Side-chain swaps in a minibinder against a DUF192 protein

The target is a DUF192 domain-containing protein from Bacillota.

Target sequence: MALVNQTTGVTIADDVQMATSFWSRLKGLMFTARLQEGNALYLSPCRSIHTFFMRYPIDVVYLDEKQQVIAVQHELKPNTIGSIHKHTRDIIELPVGVINKKKVDIGQILKLQTKK

Starting minibinder: QEVEIKVYDDTLSAEEIARKFYPEGEYIIHPLDGDNVYAVKYDNGDLLLLAKDDGKWFARYQKAQ

Backbone model:
């Protein structure tokens, strides 16, 4: 699975993990060594996240029901709570710096695509 | 690295469980998934994550490092 910015055509991540069960969404990236470049965690449905027990910071993207970016959060530190945004339906966790590097902005549409 | 998960029945509230780990002192408790997930930050830096599923609370407590 790849995460693609449908608005710009840019591939944001090449290897997206899905977290769709209650336990996978809760676990997230807890206890992992580090989220590698090109990887992402896509949490759905998810309205808020935490970084409890994480060992590294992450970038966070908040999506509404239409997969439109409604907020971004750069370098969210371990052991804290992400921002609360009223219309959030999905959340994406990315390596630090990817929001800037891939120029992810509010209003863009992000989609998952299968790869061959 | 060993992770201890404690289990409580659902007759206890999230706040009652949070107090059990830290009998005295202040904490902040954040709901994350309606009434099903709570994140607790204690004033000593300790952390508690609570998840309610199938009538049970699953609690992961970590002392500050």
């Amino acid at each position: 699975m790849a995460l693609v910015n449908q608005t710009t055509g840019v591939t944001i991540a090449d290897d997206v993990q899905m977290a769709t069960s209650f336990w996978s969404r809760l676990k997230g990236l807890m206890f992992t060594a580090r989220l590698q470049e090109g990887n992402a965690l896509y949490l759905s449905p998810c309205r808020s996240i935490h970084t409890f027990f994480m060992r590294y910071p992450i970038d966070v993207v908040y999506l509404d029901e239409k997969q439109q970016v409604i907020a971004v959060q750069h370098e969210l530190k371990p052991n804290t709570i992400g921002s609360i945004h009223k219309h959030t339906r999905d959340i994406i966790e990315l390596p630090v710096g990817v929001i800037n590097k891939k120029k992810v902005d509010i209003g863009q549409i992000l989609k998952l695509q299968t790869k061959k | 690295q060993e992770v201890e998960i404690k289990v409580y029945d659902d007759t206890l509230s999230a706040e009652e469980i949070a107090r059990k780990f830290y009998p005295e002192g202040e904490y902040i408790i954040h709901p994350l998934d309606g009434d099903n997930v709570y994140a607790v930050k204690y004033d000593n830096g300790d952390l508690l994550l609570l998840a309610k599923d199938d009538g049970k609370w699953f609690a992961r407590y970590q002392k500050a490092q």

Every structure here is a computed model of binder and target, and every binding outcome is a prediction rather than a measurement.

Trial 1. Problem: With the starting design as the parent, what does L32I+K52R do, on the binder's second and fourth strands? Solution: The pair is computed to be unfavorable, so the parent stays. Both swaps are conservative, preserving a hydrophobic side chain and a positive charge. Neither design is placed reliably on the target, so contacts cannot explain the difference.

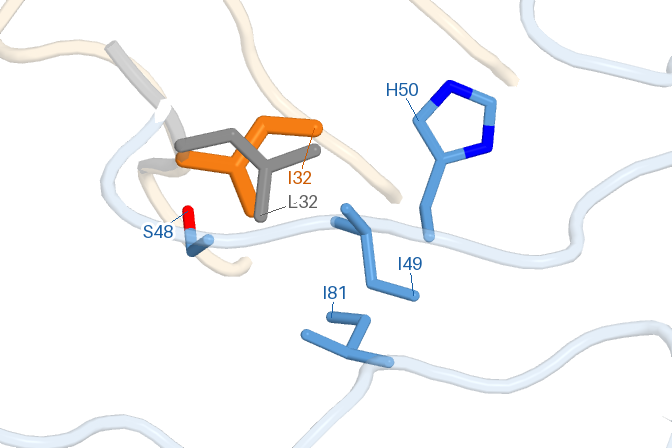
Binder swap L32I is shown with the old side chain gray, the new one orange, and target Ser48, Ile49, His50 and Ile81 blue. The close-ups each come from a single predicted structure, whose polar contacts are dashed; the text counts only contacts that most of the models share.

Trial 2. Problem: How does V3M+V37Y fare, enlarging valines in the binder's opening loop and third strand? Solution: The calculation disfavors it, and both valines stay. Methionine adds flexible length and tyrosine an aromatic ring, but the binder's position remains too uncertain to say what either meets.

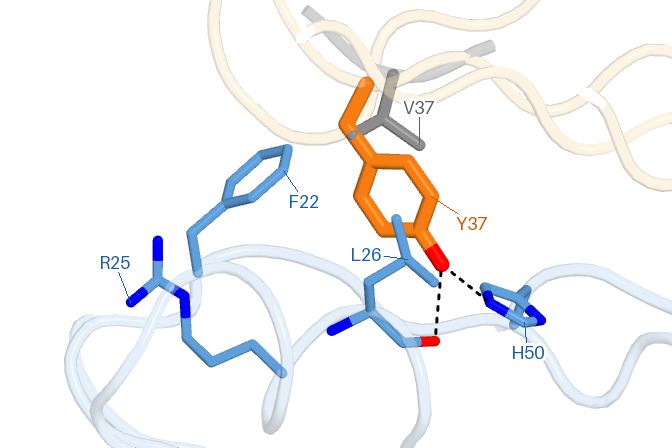
Binder swap V37Y appears with target Phe22, Arg25, Leu26 and His50.

Trial 3. Problem: What follows from K41L, on the third strand? Solution: This swap is computed to be unfavorable and is dropped. It exchanges a positive charge for a hydrophobic group, with no dependable interface before or after to show why that matters.

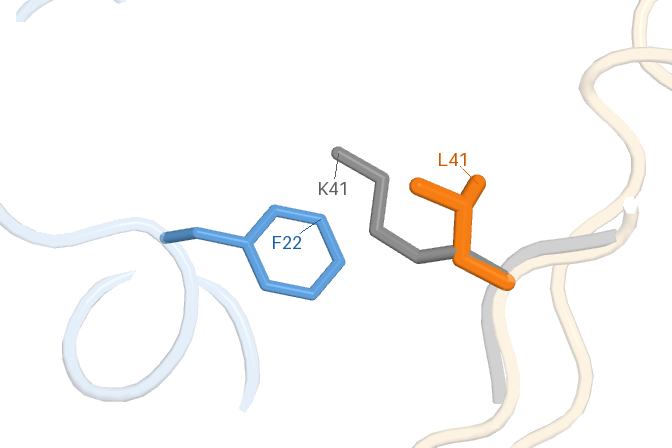
Binder swap K41L is drawn with target Phe22, the old binder overlaid on the new pose.

Trial 4. Problem: What is the effect of Q62M, on the fifth strand? Solution: It is disfavored by the calculation, leaving the parent unchanged. Methionine has roughly glutamine's reach without its polar amide, but the modeled complex is still too doubtful to interpret.

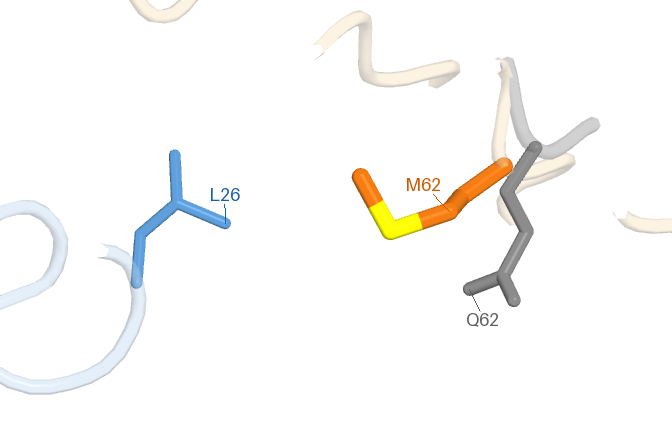
Binder swap Q62M is shown with target Leu26, the old binder superimposed on the new pose.

Trial 5. Problem: How does L32I do by itself? Solution: The calculation disfavors the lone swap too, so binder Leu32 stays. Isoleucine branches closer to the backbone and generally suits strands, yet the binder still finds no well-defined place on the target.

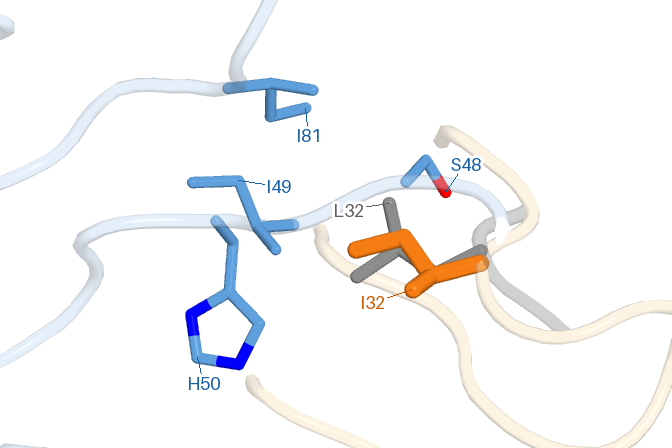
Target Ser48, Ile49, His50 and Ile81 accompany binder swap L32I.

Trial 6. Problem: What happens with L32R+Q62M? Solution: The combination is computed to be unfavorable and is set aside. The second strand gains a charge while the fifth loses a polar group, and no trustworthy contacts emerge to account for the result.

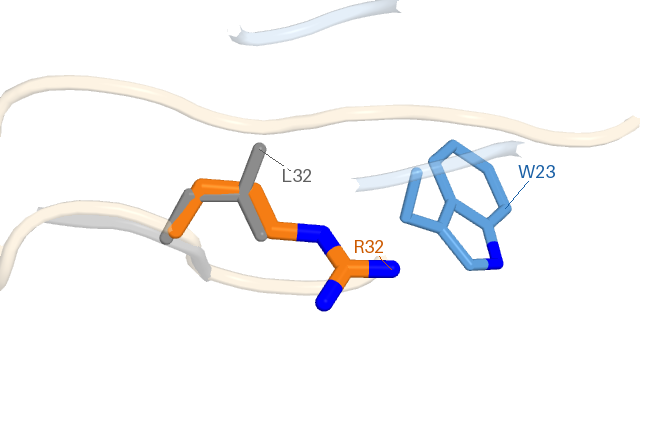
Binder swap L32R appears with target Trp23, the old binder laid over the new pose.

Trial 7. Problem: Where does L47F+Q62I lead, on the fourth and fifth strands? Solution: The calculation disfavors the pair, and the starting design remains the parent. Both swaps add hydrophobic surface, but how the binder meets the target stays unresolved.

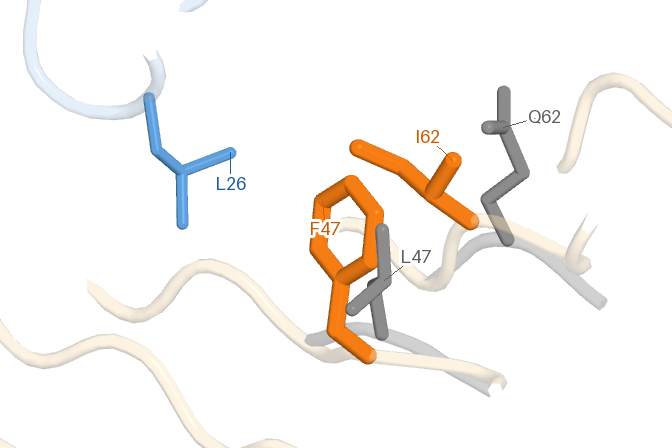
Binder swaps L47F+Q62I are drawn with target Leu26, the old binder overlaid on the new pose.

Trial 8. Problem: What follows from R60F, on the fifth strand? Solution: This swap is computed to be strongly favorable and gives the new parent. The previously uncertain complex becomes well defined, with binder Phe60 resting against target Trp23 and Phe53. A flat, nonpolar ring probably suits these aromatic neighbors better than a flexible, charged arginine. As the only change, it earns the credit.

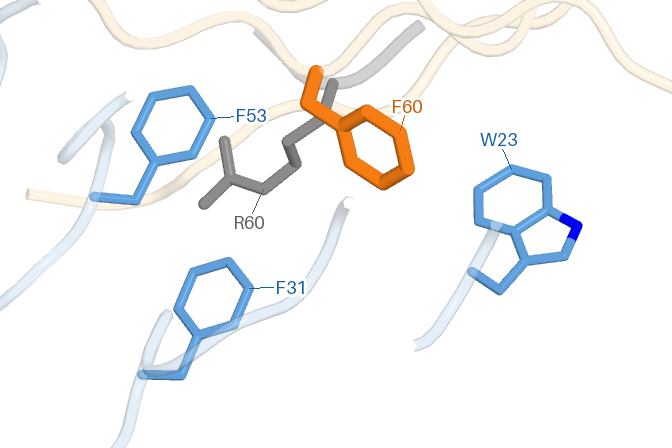
Binder swap R60F is shown with target Trp23, Phe31 and Phe53.

Trial 9. Problem: How does G34D+D53Y fare, in a loop and on the fourth strand? Solution: The calculation favors it, and both swaps join the parent. Binder Asp53 touches and hydrogen-bonds to target Trp23, whereas Tyr53 lies against both Phe22 and Trp23 on the target's helix. That hydrogen bond goes, as does one from the backbone of binder Leu32 to target Ser48. Broader aromatic packing may outweigh these losses. Binder position 34 makes no lasting contact in either form, but the swaps' effects cannot be separated.

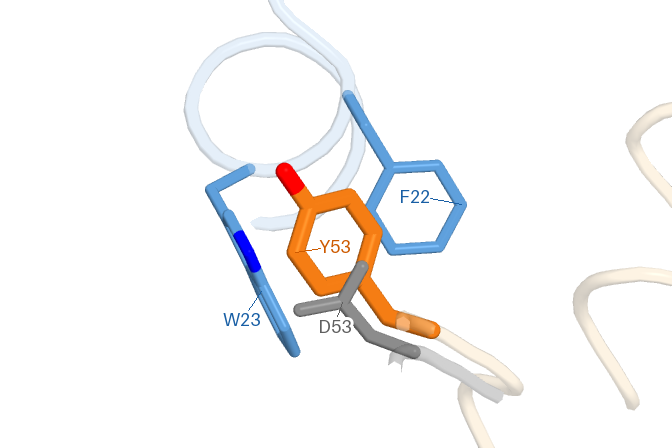
Binder swap D53Y appears with target Phe22 and Trp23.

Trial 10. Problem: What does A14P+L49A do, in the first helix and fourth strand? Solution: It is strongly disfavored by the calculation and is dropped. The parent's Leu49 nestles among target Leu26, Met30, His50, Phe52 and Phe53, while its Ala14 has no persistent target contact. After the swaps, the binder cannot be placed reliably. Alanine may leave a central gap, though proline could also disturb the helix.

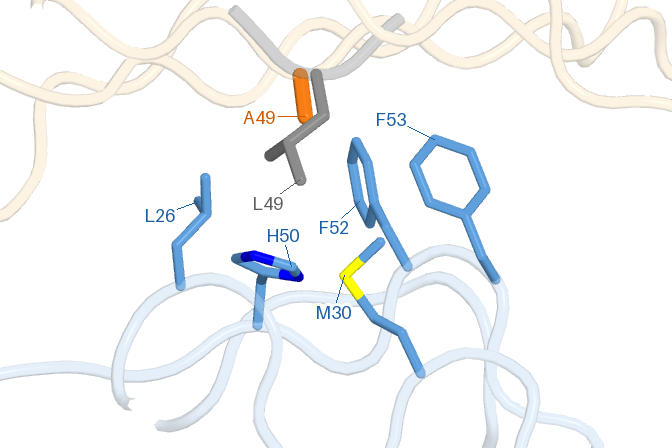
Binder swap L49A is drawn with target Leu26, Met30, His50, Phe52 and Phe53.

Trial 11. Problem: What about L49S alone? Solution: Serine is computed to be strongly unfavorable, so leucine stays. Binder Ser49 hydrogen-bonds to target His50 and touches His50 and Phe53, but no longer reaches Leu26, Met30 or Phe52. Binder Ala39 and Ala51 gain contacts, while binder Val37 leaves target Phe22 and Leu26, and binder Asp33 loses its salt bridge to target Arg25. The hydrogen bond seems a poor trade for filling this largely hydrophobic site.

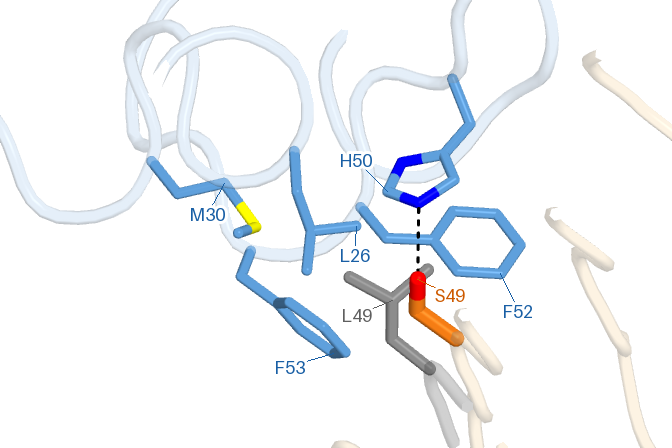
Target Leu26, Met30, His50, Phe52 and Phe53 accompany binder swap L49S.

Trial 12. Problem: What comes of V40L+L47Y, on the third and fourth strands? Solution: The calculation disfavors the pair, and the parent stands. Binder Tyr47 meets target Phe52, Phe53 and Asn79 just as leucine does, and binder position 40 only grazes Phe52 either way. Binder Ala51 even gains contact with target Leu26, so the contacts do not explain the decline.

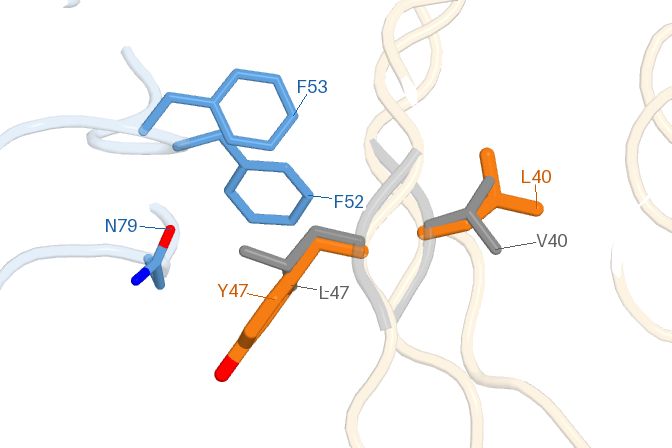
Binder swaps V40L+L47Y are shown with target Phe52, Phe53 and Asn79.

Trial 13. Problem: How does L47Q+K52R do, with both swaps on the fourth strand? Solution: It is computed to be strongly unfavorable and is not kept. Binder Gln47 holds on to target Phe52 and Asn79, adding a hydrogen bond to the latter, but loses Phe53. Binder position 52 merely brushes target Phe22 before and after. Lost nonpolar packing is a plausible cause, although the arginine may contribute.

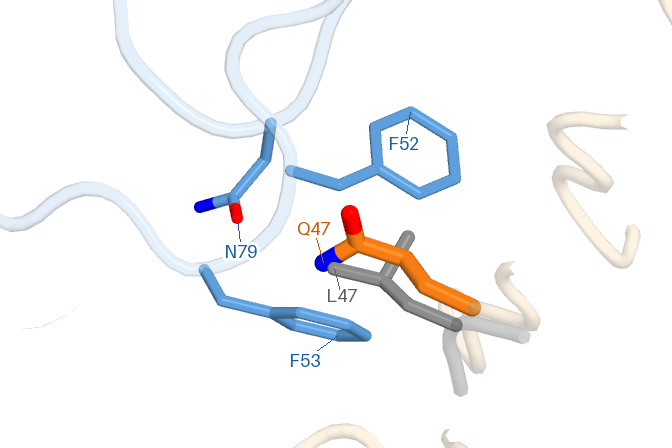
Binder swap L47Q appears with target Phe52, Phe53 and Asn79.

Trial 14. Problem: What happens with L49Y+F60I? Solution: The calculation strongly disfavors it, leaving the parent in place. Binder Leu49 and Phe60 both touch target Phe53 in the parent, while the variant has no dependable binding geometry. Tyrosine may crowd the central site and isoleucine may cover target Trp23 less well, but neither effect is isolated.

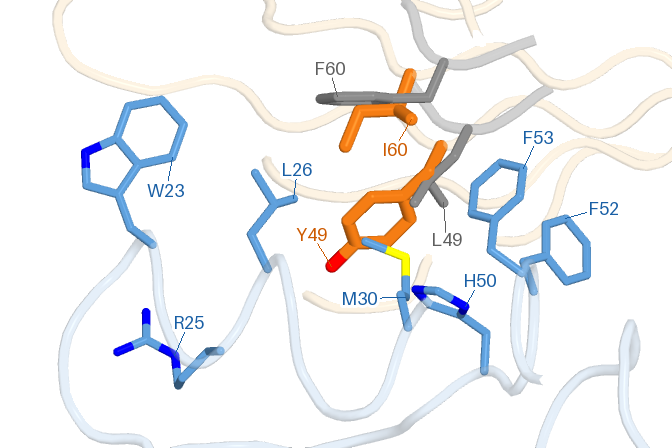
Binder swaps L49Y+F60I are drawn with target Trp23, Arg25, Leu26, Met30, His50, Phe52 and Phe53.

Trial 15. Problem: What is the effect of L49F by itself? Solution: This swap is computed to be strongly unfavorable and is discarded. Leucine's fit between the target's helix and loops gives way to an uncertain complex, even with binder Phe60 present. Since phenylalanine is also hydrophobic, the site appears to select for size and shape as well.

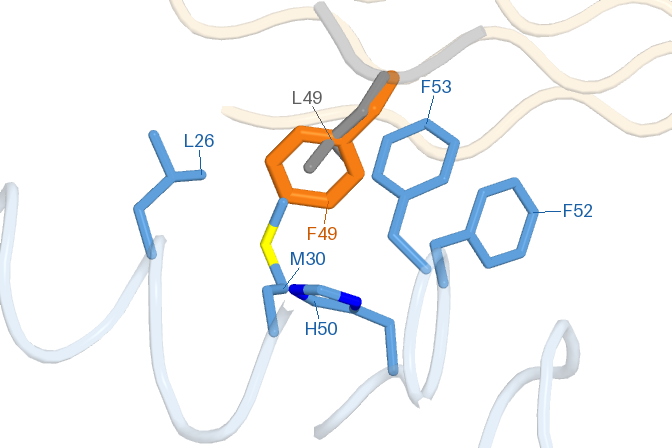
Binder swap L49F is shown with target Leu26, Met30, His50, Phe52 and Phe53.

Trial 16. Problem: Where does V3T+L47N lead? Solution: The pair is strongly disfavored by the calculation, and neither swap is kept. Binder Thr3 retains target Phe53 but loses Phe31, and binder Asn47 retains target Phe52 but loses Phe53 and Asn79. Binder Leu49 also parts from Phe53, while binder Ala39 and Ala51 gain contacts. Polar groups probably suit this phenylalanine cluster poorly, though each swap's share is unknown.

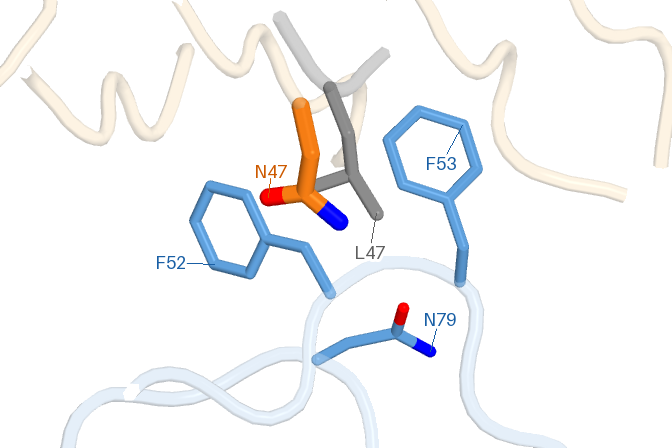
Target Phe52, Phe53 and Asn79 accompany binder swap L47N.

Trial 17. Problem: How does L47F fare alone? Solution: The calculation strongly disfavors it, so binder Leu47 stays. The ring keeps target Phe52 and Asn79 but misses Phe53. Although binder Ala51 gains target Leu26, binder Lys41 loses its hydrogen bond to the backbone of target Asn79, and binder Phe60 separates from target Trp23. The ring may shift how the sheet sits, but bulk alone is an incomplete explanation, since tyrosine preserves the contacts in trial 12.

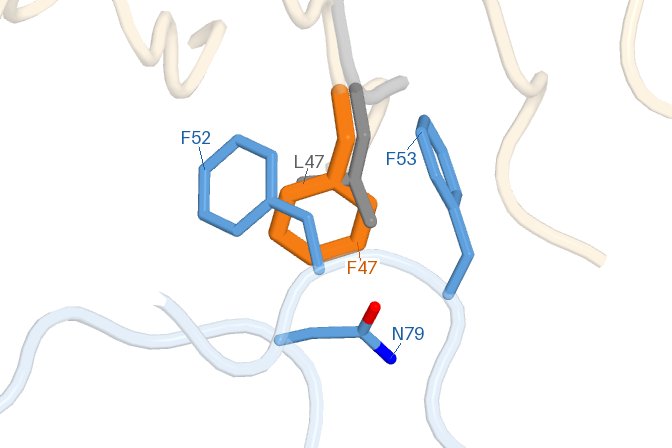
Binder swap L47F appears with target Phe52, Phe53 and Asn79.

Trial 18. Problem: What does Y53K+Q62V do, on the fourth and fifth strands? Solution: It is computed to be strongly unfavorable, and the parent is retained. Binder Lys53 still meets target Phe22 and Trp23, and binder Val62 still meets target Phe53, though binder Val3 loses that residue. Lysine may be a poor stand-in for a ring, but such similar contacts explain little, and the swaps are not tested separately.

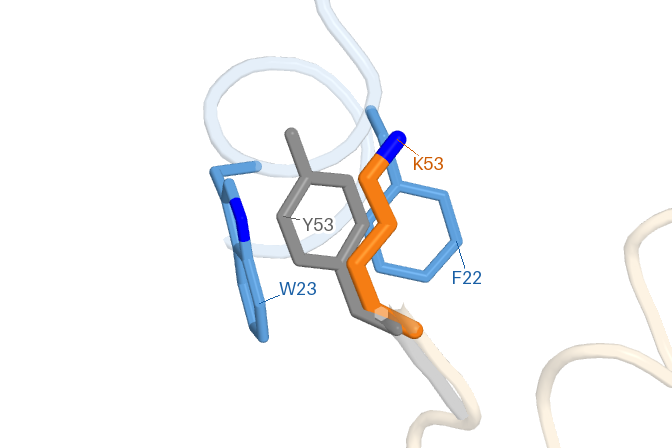
Binder swap Y53K is drawn with target Phe22 and Trp23.

The best design overall comes from trial 9 and carries G34D+D53Y+R60F. It is strongly favored over the start by the calculation, and its interface is predicted with confidence.

Final sequence: QEVEIKVYDDTLSAEEIARKFYPEGEYIIHPLDDDNVYAVKYDNGDLLLLAKYDGKWFAFYQKAQ

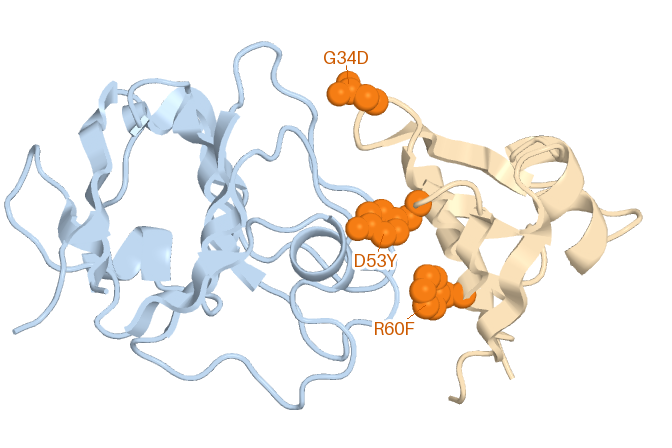
The whole final complex shows the target in pale blue and the binder in pale orange, with the side chains changed by G34D+D53Y+R60F as orange spheres.

For this target, the predictions favor a sheet that presents a closely fitted hydrophobic face. At its center, binder Leu49 spans target Leu26, Met30, His50, Phe52 and Phe53, while binder Leu47 covers target Phe52, Phe53 and Asn79. Leucine is preferred at both positions among the variants tried. Rings are favored near target Trp23: binder Phe60 has the clearest support, and binder Tyr53, which also reaches target Phe22, is favored in combination with binder Asp34.

Around this core, the modeled interface sets binder Val3 against target Phe31 and Phe53, binder Leu32 against target His50 and Ile81, and binder Val37 against target Phe22 and Leu26. Polar links join binder Asp33 to target Arg25 and binder Lys41 to the backbone of target Asn79. The predictions argue for preserving this arrangement and avoiding smaller, polar or aromatic replacements for the two central leucines, even when they offer a new hydrogen bond.